Designing a minibinder against a Streptomyces YncE family protein

The target is a YncE family protein from Streptomyces, and the sequence used here may be just one domain of it. The site is a patch of loops and strands with a small helical segment, where exposed aromatic rings sit among acidic and other polar side chains. The binder is a 94-residue miniprotein.

Target sequence: MTPDGRRLYVTDQLGTVSVVDTATGKVTGGPIPVGWHPKDVAVSPDGRRAYVTGEGSDSLSVIDTSTNKVTDTIYVHQPTRIALTPDGRHAWITQFWGGLVWVIDF

Starting binder: SNIYPYLVEDENGNITEGLLEIPDEAEELEEEFEMKIREKRHKVYEEVKKEVTGGKQPTSKKDRKKVAKKLNKKMAKVYKKEIKKFKKEIKKLQ

Co-folded model of the target and the binder:
């Protein structure tokens, strides 16, 4: 969910993200192609980026929330869960086999 | 039915996306297939990691790109073999 509480970035099993307006419950954006078998989404504290783990494609997709387009794809081996630091500059990502990955320079 | 994306190597050696339609009656076979793909991807990742970084986790952008390229090329071959086997198993249900 974006920090203002107005938009949800929601994954599906087909490797897309939809944007939902929380006031109406309607889809207002997407489908945004991301990595396969997406597992988690985190929105940056400033609301400008959304990060999607694609476990099936070893990807972390970076979405510009103003355009709803993927602007970068970062290789991460079998990512599952993602948590951002409060300043939004770093991520902690879990991997399917139980490892942790520190990702720097968003 | 479900749509399952996979890696394909085309005539020019480029890695592209293929889509596999999986019928609803094959749900248990799909779960087994997905786990097999995860296991093989992990084995290929360990091999590629050894080749690119000497076995260290690829933390730089350059090393991550190298690992991703090599992994995807090898995985396209793995997908080709595993999808062929999976389709034979689906046929047995039909």
């Amino acid at each position: 969910m974006t920090p203002d509480g107005r938009r949800l970035y929601v994954t599906d099993q087909l490797g897309t993200v939809s944007v939902v307006d929380t006031a109406t419950g309607k889809v207002t954006g997407g489908p945004i192609p991301v990595g396969w078998h997406p597992k988690d989404v985190a929105v940056s504290p400033d609301g400008r980026r959304a990060y999607v783990t694609g476990e099936g494609s070893d990807s972390l997709s970076v979405i510009d929330t103003s355009t709803n387009k993927v602007t970068d794809t970062i290789y991460v081996h079998q990512p599952t869960r993602i948590a951002l630091t409060p300043d939004g500059r770093h991520a902690w990502i879990t991997q399917f086999w139980g490892g942790l990955v520190w990702v720097i320079d968003f | 039915s479900n749509i399952y994306p996979y890696l394909v190597e085309d005539e020019n050696g480029n890695i592209t996306e293929g889509l596999l339609e999986i019928p609803d009656e094959a749900e248990e076979l799909e779960e087994e297939f997905e786990m097999k793909i995860r296991e093989k991807r992990h084995k290929v990742y360990e091999e590629v990691k050894k080749e690119v970084t000497g076995g260290k986790q690829p933390t730089s952008k350059k090393d991550r790109k190298k690992v991703a390229k090599k992994l995807n090329k090898k995985m396209a071959k793995v997908y080709k073999k595993e999808i062929k086997k999976f389709k034979k198993e689906i046929k047995k249900l039909q």

However plausible they look, all the structures and binding effects below are computed, and none is measured.

At the start, the binder's strands lie against target Trp36 and His37. Its first helix runs past target Phe96, Trp97 and His77 and points Arg38 and Arg41 at the target's acidic Glu55 and Asp58. Its second helix gathers around target Tyr75. Every replacement is in the binder, and each variant is made from and compared with the best design so far, which I call the incumbent.

1. Predicted affinity following p.Thr59Gln turns out higher. Thr59, in a binder loop, has no lasting contact with the target, whereas the longer glutamine just reaches target Trp102 and Val103. Binder Arg41 also picks up a contact with target Gln78. Extra reach with a polar tip plausibly suits the edge of the site, though such light contacts are only a partial explanation. This variant becomes the incumbent.

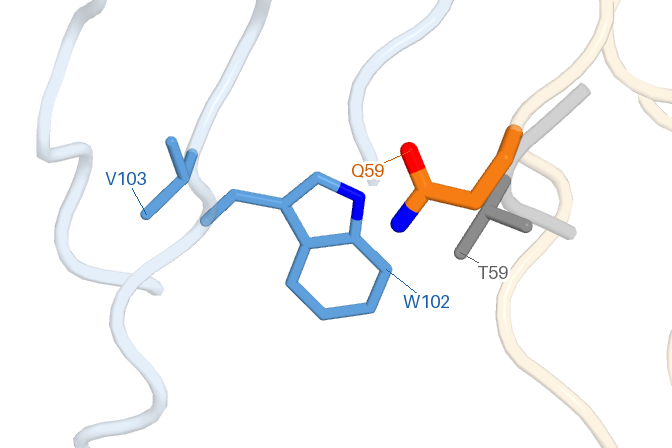
The p.Thr59Gln replacement beside target Trp102 and Val103, with the old side chain gray, the new one orange and target residues blue, as in all the close-ups. Only one of the repeated predictions is pictured each time, with dashes for its possible hydrogen bonds; some don't hold up in repeat predictions, and the text doesn't count them.

2. With p.Met35Phe, p.Tyr45Phe and p.Gln57Tyr, interaction with the target is expected to be essentially unaffected. In the first helix, Met35 touches both target Phe96 and Trp97, while Phe35 keeps only Trp97. Phe45 meets target Tyr75 and His77 just as the tyrosine does. In the loop, position 57 gives up target Trp102, but its new tyrosine lies against target Val101 and hydrogen bonds to the backbone of His77. A loss and a gain may be cancelling, and the incumbent stays.

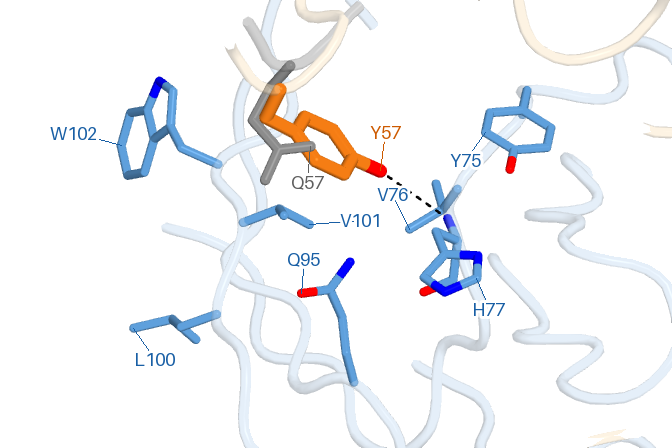
The p.Gln57Tyr replacement among target residues including His77, Val101 and Trp102.

3. Owing to p.Glu39Arg, p.Arg41Met and p.Gln57Arg, the modelled complex weakens greatly. The variant cannot be placed reliably, so only the old contacts are available to reason from. Binder Glu39 rests on target Trp97, and Gln57 on target Trp102. Arg41 forms salt bridges with target Glu55 and Asp58 and a hydrogen bond to the Glu55 backbone, none of which a methionine side chain can reproduce. That makes it a likely suspect, but the three changes are not separated.

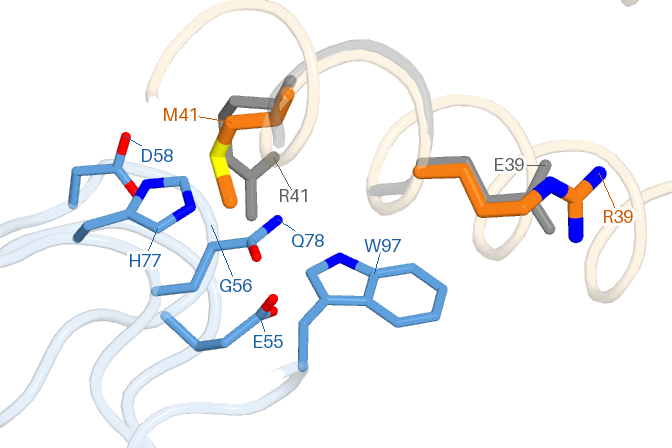
The p.Arg41Met and p.Glu39Arg replacements, overlaid on the earlier pose, near target Glu55, Asp58 and Trp97.

4. Against the target, the variant with p.Tyr6Phe, p.Gln57Glu and p.Val67Gln is predicted to perform worse than the incumbent. Strand position 6 only grazes target Trp36 with either ring, and position 67 in the second helix keeps target Tyr75. Glu57, however, loses the glutamine's contact with target Trp102 and finds no steady substitute. Elsewhere, binder Lys61 gains a salt bridge to target Asp72 and a contact with Asp105, while binder Arg64 leaves target Ile74. The lost packing may outweigh the new charge pair, and the variant is dropped.

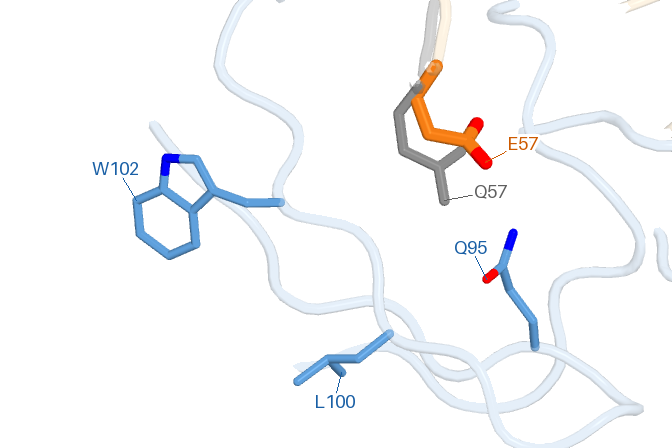
The p.Gln57Glu replacement with target Gln95, Leu100 and Trp102.

5. As a result of p.Tyr45Phe, p.Gln57Tyr and p.Ala68Glu, predicted affinity is gained. Phe45 again holds target Tyr75 and His77, so its hydroxyl seems dispensable. Tyr57 again puts its ring against target Val101 and bonds to the His77 backbone, a job that suits a large side chain with a polar end. Glu68, in the second helix, keeps the alanine's contact with target Tyr75, and nearby binder Arg64 gains a salt bridge to target Asp105. This differs from variant 2 both in keeping Met35 and in adding Glu68, so no single change gets the credit. All three replacements enter the incumbent.

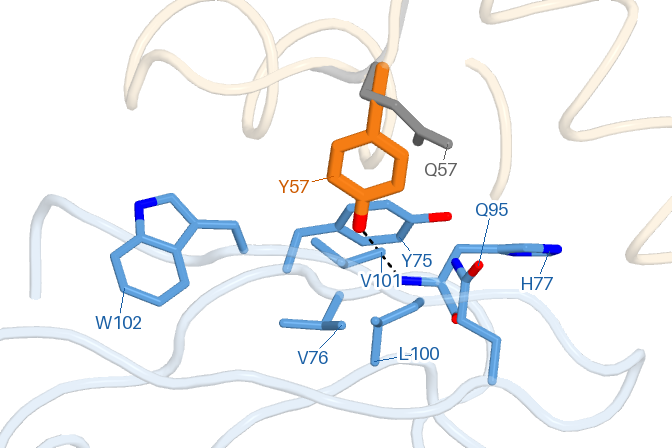
The p.Gln57Tyr replacement with target Tyr75, His77, Val101 and their neighbours.

6. Computed affinity following p.Tyr4Leu, p.Arg38Asn and p.Phe45Gln comes out much lower, and no dependable pose emerges. In the incumbent, binder Tyr4 touches target His37, and Phe45 touches target Tyr75 and His77. Arg38, though close to the like-charged target Lys39, forms a salt bridge with target Glu55, leans on Phe96 and makes a backbone hydrogen bond with Gln78. Asparagine has neither its length nor its charge, and two aromatic rings disappear at the same time, so the damage could be shared.

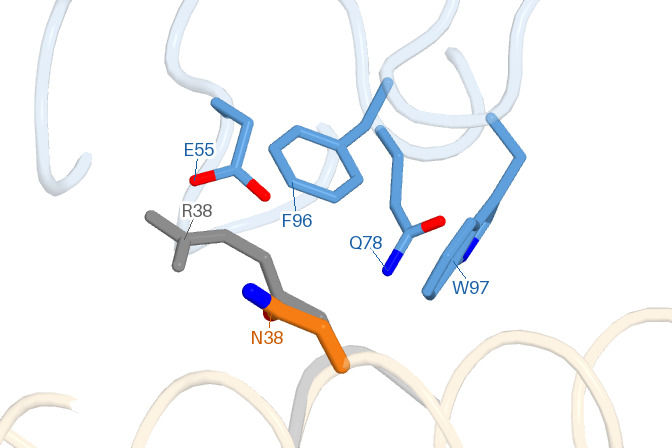
The p.Arg38Asn replacement, overlaid on the earlier pose, with target Glu55, Gln78, Phe96 and Trp97.

7. With p.Arg38Gly and p.Tyr57Gln, interaction with the target is predicted to be strongly disfavoured. The binding geometry is again uncertain. Glycine removes the side chain that pairs with target Glu55 and covers Phe96, and it also tends to destabilize helices. Position 57 loses the tyrosine that engages target His77 and Val101. Since earlier designs dock with Gln57, I suspect position 38 more, although this variant does not isolate it.

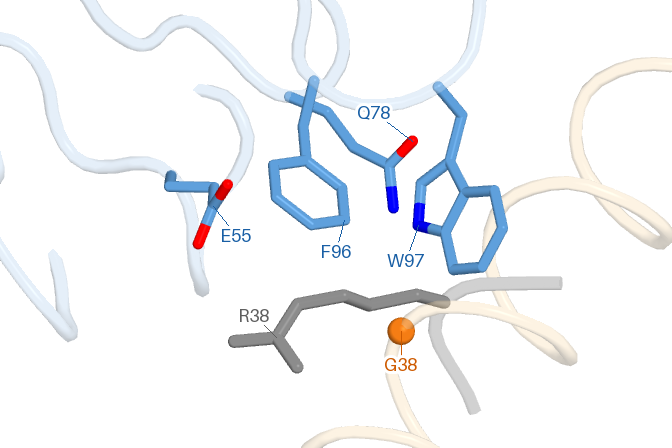
The p.Arg38Gly replacement facing target Glu55, Gln78, Phe96 and Trp97.

8. Owing to p.Gln59Leu, p.Glu68Asp and p.Leu71Ile, the predicted complex weakens sharply. In the incumbent, Gln59 hydrogen bonds to the backbone of target Trp102. Leucine lies against target Tyr75 and Trp102 but cannot make that side-chain bond. Asp68 and Ile71 both stay on target Tyr75. Binder Tyr57 and Arg64 gain contact with target Trp102, and Arg38 gains a backbone hydrogen bond with target Trp97, yet the Tyr57 bond to target His77 and the Arg64 salt bridge to target Asp105 vanish. The added contacts apparently do not repay the lost polar ones.

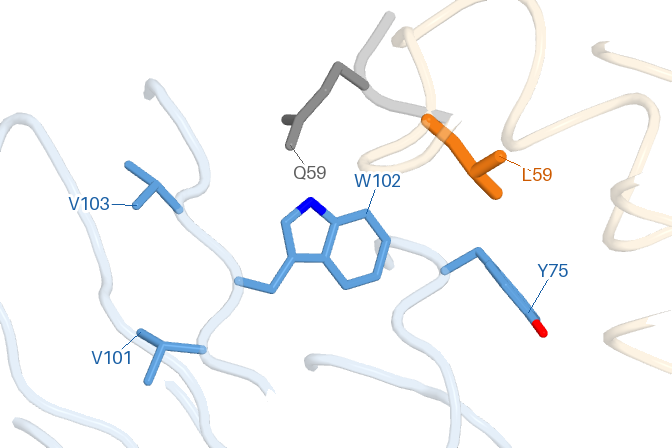
The p.Gln59Leu replacement beside target Tyr75, Val101, Trp102 and Val103.

9. In the model, the p.Met35Phe variant performs worse against the target than the incumbent. As in variant 2, the ring keeps target Trp97 and loses Phe96, but this time nothing else is replaced. Flexible methionine can probably bend to meet both target rings where rigid phenylalanine cannot. An aromatic patch does not automatically call for an aromatic partner, and Met35 stays.

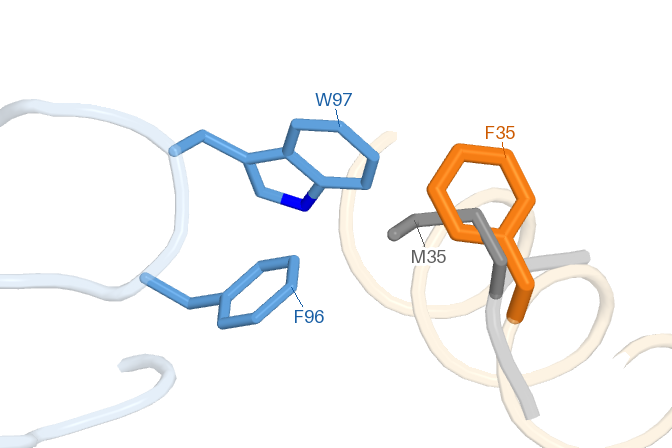
The p.Met35Phe replacement against target Phe96 and Trp97.

10. As a result of p.Tyr4Lys and p.Gln59Met, a great deal of predicted affinity is lost. There is no trustworthy pose to inspect. Lysine replaces the ring that touches target His37, and methionine removes the amide that bonds to the backbone of target Trp102. This echoes the loss of Gln59 in variant 8, but the starting design docks without that bond, so the old contacts do not fully explain so large a drop.

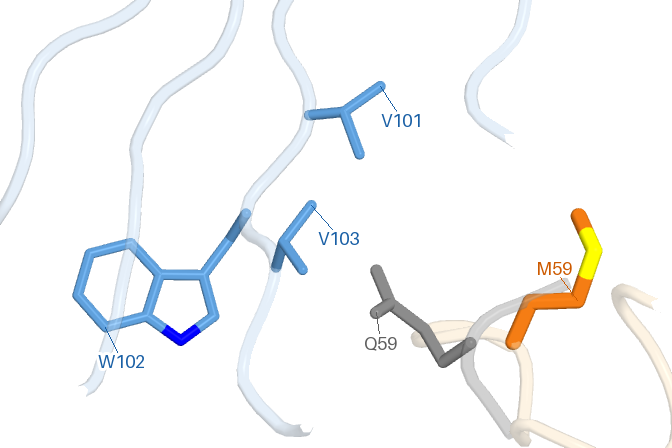
The p.Gln59Met replacement, overlaid on the earlier pose, with target Val101, Trp102 and Val103.

11. Expected affinity following p.Arg41Ala and p.Tyr57Arg is far lower, and the binder's placement is unresolved. Alanine is too short to span the gap to target Glu55 and Asp58, and it has no charge to offer them. Arg57 replaces the ring that fits against target Val101 and bonds to the His77 backbone. Either change could be responsible.

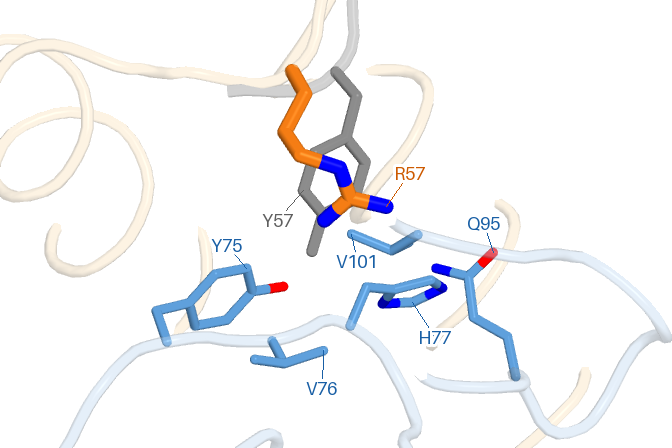
The p.Tyr57Arg replacement, overlaid on the earlier pose, near target Tyr75, His77 and Val101.

12. With p.Arg41Leu alone, interaction with the target is computed to be heavily disfavoured. Although no reliable pose results, this is a clean test of the position. Arg41 reaches from the first helix past target Gly56 and Gln78 to pair with Glu55 and Asp58 and bond to the Glu55 backbone. Leucine suits a helix well, so the likelier problem is a hydrocarbon facing carboxylates that need a polar partner. That reading also fits the methionine and alanine variants.

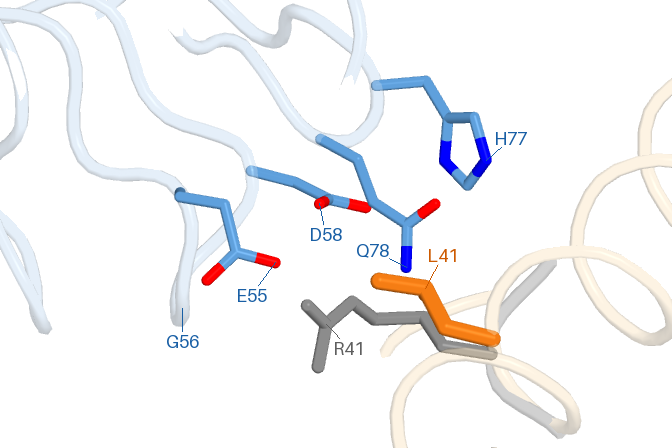
The p.Arg41Leu replacement, overlaid on the earlier pose, with target Glu55, Gly56, Asp58, His77 and Gln78.

13. Owing to p.Tyr4Thr and p.Leu71Lys, the modelled complex strengthens. Thr4 only brushes target His37, so a large ring is evidently not required there. In the second helix, Lys71 keeps the leucine's contact with target Tyr75 and adds a salt bridge to target Asp58. Lysine suits such a boundary because its hydrocarbon stem can lie along a ring while its amine reaches an acid. Binder Lys61 also gains contact with target Asp105. The new salt bridge is the most appealing explanation, though it is not tested alone, and both replacements join the incumbent.

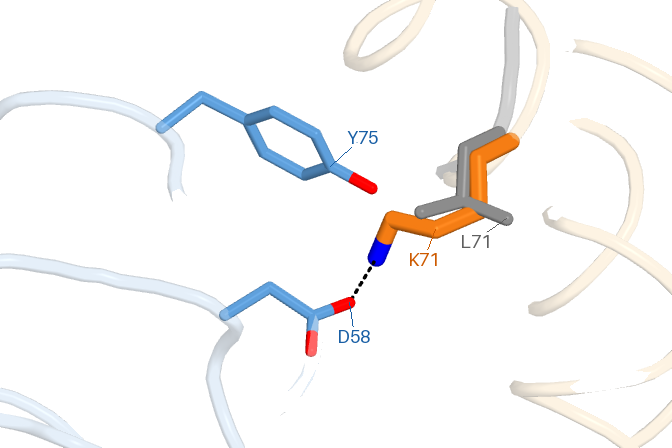
The p.Leu71Lys replacement with target Asp58 and Tyr75.

14. The variant with p.Arg41His, p.Arg64Lys and p.Glu68Phe is predicted to perform far worse than the incumbent. His41 hydrogen bonds to target Asp58 and Gln78, but the arginine's salt bridges are gone. Lys64 keeps target Tyr75 while losing Ile74 and the salt bridge to Asp105. Phe68 spreads across target Asp58, Tyr75, Val76 and His77, and binder Ile3 and Thr4 gain contacts with target Leu14 and His37, respectively. Meanwhile, packing is lost between binder Arg38 and target Glu55, binder His42 and target His77, and binder Phe45 and target Tyr75. The new contacts seem a poor trade for the charge pairs and the close fit of the first helix.

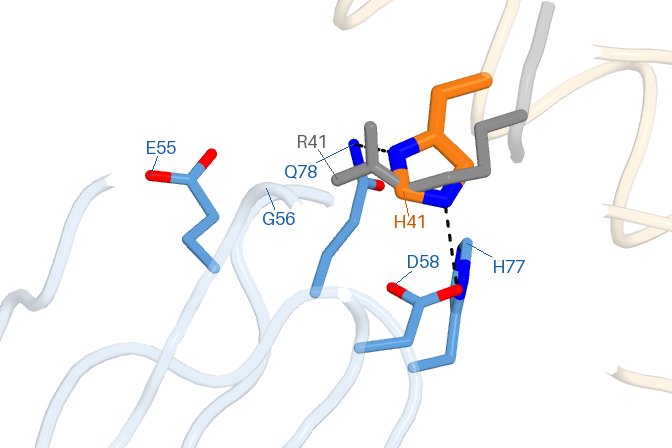
The p.Arg41His replacement among target Glu55, Gly56, Asp58, His77 and Gln78.

15. As a result of p.Pro5Leu, much of the computed affinity is lost. Pro5, in the first strand, sits against target Trp36. Leucine keeps that contact, adds a backbone hydrogen bond with it and reaches target Leu14, while binder Lys61 loses target Asp105. These contacts do not explain the size of the drop. Proline's rigidity may help set the strand's shape, but that is a guess, and Pro5 is retained.

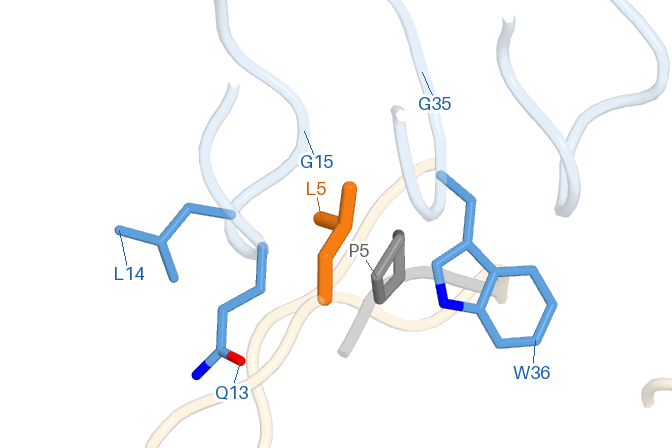
The p.Pro5Leu replacement, with the old binder overlaid on the new pose, near target Leu14, Gly35 and Trp36.

16. Predicted affinity following p.Glu17Val, p.Arg64Met and p.Lys71Tyr turns out much lower, with no convincing docked arrangement. In the incumbent, Glu17 in the second strand hydrogen bonds to target Trp36, Arg64 pairs with target Asp105, and Lys71 pairs with target Asp58. All three become uncharged and more hydrophobic. Losing these polar links together is a reasonable explanation, but their individual shares are unknown.

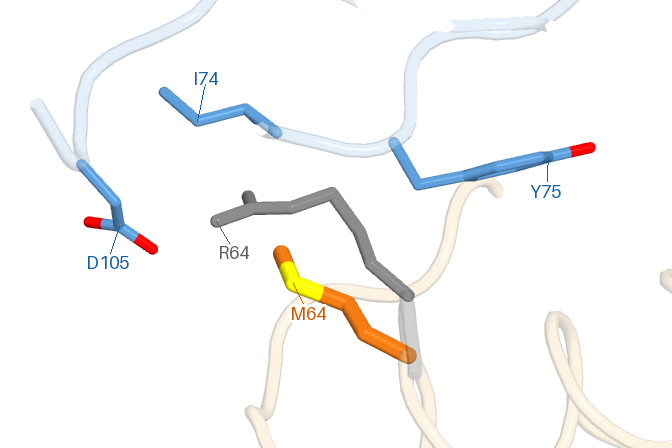
The p.Arg64Met replacement, overlaid on the earlier pose, with target Ile74, Tyr75 and Asp105.

17. With p.Glu17Ile, p.Glu39Gln and p.Glu68Val, interaction with the target is expected to be strongly disfavoured. Each new side chain still touches the same target ring: Trp36, Trp97 and Tyr75, respectively. However, Ile17 cannot make the glutamate's hydrogen bond to target Trp36, and binder His42 loses its packing against target His77. These losses may contribute, as may valine's poor fit in helices, though the contact changes look modest for such a fall.

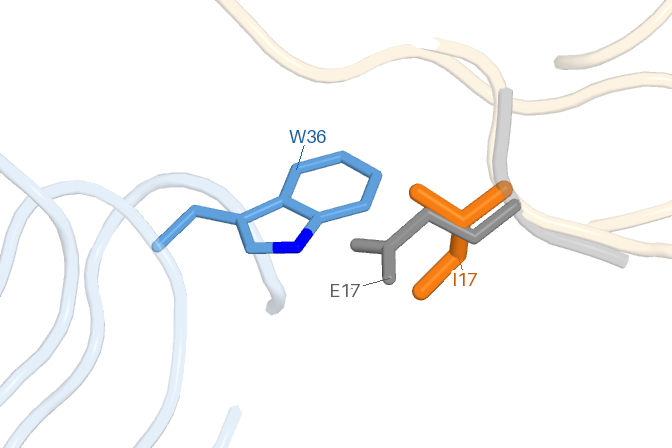
The p.Glu17Ile replacement beside target Trp36.

18. Owing to p.His42Phe, the predicted complex weakens. His42, in the first helix, lies against target His77 and Trp97 and hydrogen bonds to His77. Phenylalanine keeps only Trp97. Its ring has no nitrogen to make the bond, which suggests that this spot needs polarity as well as a flat surface. His42 stays.

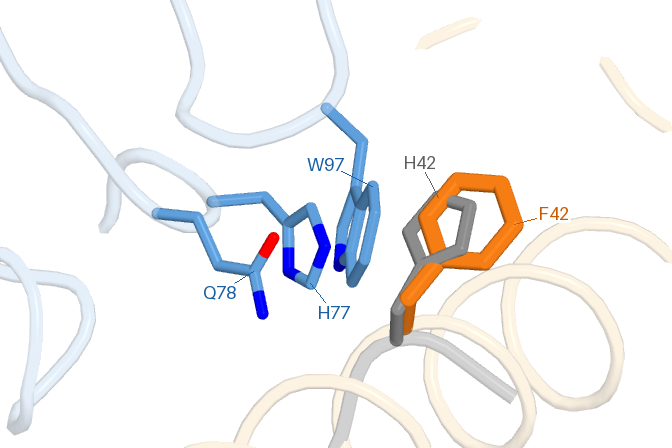
The p.His42Phe replacement with target His77, Gln78 and Trp97.

19. Against the target, the variant with p.Arg38Leu, p.Tyr57Arg and p.Arg64Met is modelled as performing far worse than the incumbent. Its pose cannot be established. Leu38 and Met64 cannot form the arginines' salt bridges to target Glu55 and Asp105, and Arg57 removes the tyrosine that engages target His77 and Val101. This agrees with the other variants that remove Arg38, but each of those also carries other changes.

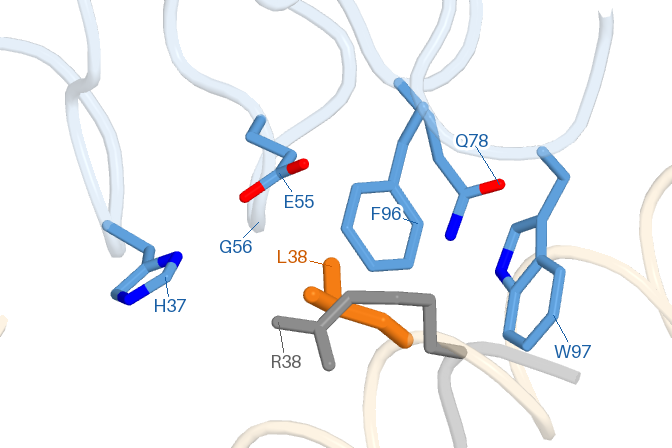
The p.Arg38Leu replacement with target residues including Glu55, Gln78, Phe96 and Trp97.

The best design overall is variant 13, which carries p.Tyr4Thr, p.Tyr45Phe, p.Gln57Tyr, p.Thr59Gln, p.Ala68Glu and p.Leu71Lys. It is predicted to bind far better than the starting design, and its interface is modelled with confidence.

Final binder: SNITPYLVEDENGNITEGLLEIPDEAEELEEEFEMKIREKRHKVFEEVKKEVTGGKYPQSKKDRKKVEKKKNKKMAKVYKKEIKKFKKEIKKLQ

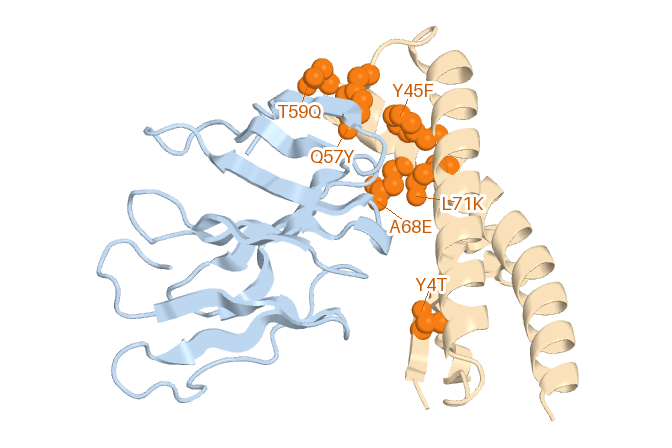
The whole final complex, with the target pale blue, the binder pale orange and side chains that differ from the start shown as orange spheres.

For this target, the predictions favour long, positively charged side chains facing its acids. Binder Arg41, paired with target Glu55 and Asp58, has the clearest support. Arg38 facing target Glu55, Lys71 facing Asp58 and Arg64 facing Asp105 fit the same pattern, though they are only changed in combinations.

Around the target's rings, the models favour a specific fit: flexible Met35 across target Phe96 and Trp97, hydrogen-bonding His42 at target His77, and Pro5, Leu7 and Glu17 at target Trp36. Binder Phe45, Val67 and Glu68 join the stems of Arg64 and Lys71 around target Tyr75. In the binder loop, Tyr57 and Gln59 offer polar tips to the target backbone at His77 and Trp102.

The predictions argue against removing the arginines, replacing Pro5 with leucine, putting phenylalanine at 35 or 42, and trading hydrogen bonds or salt bridges for extra hydrophobic contact.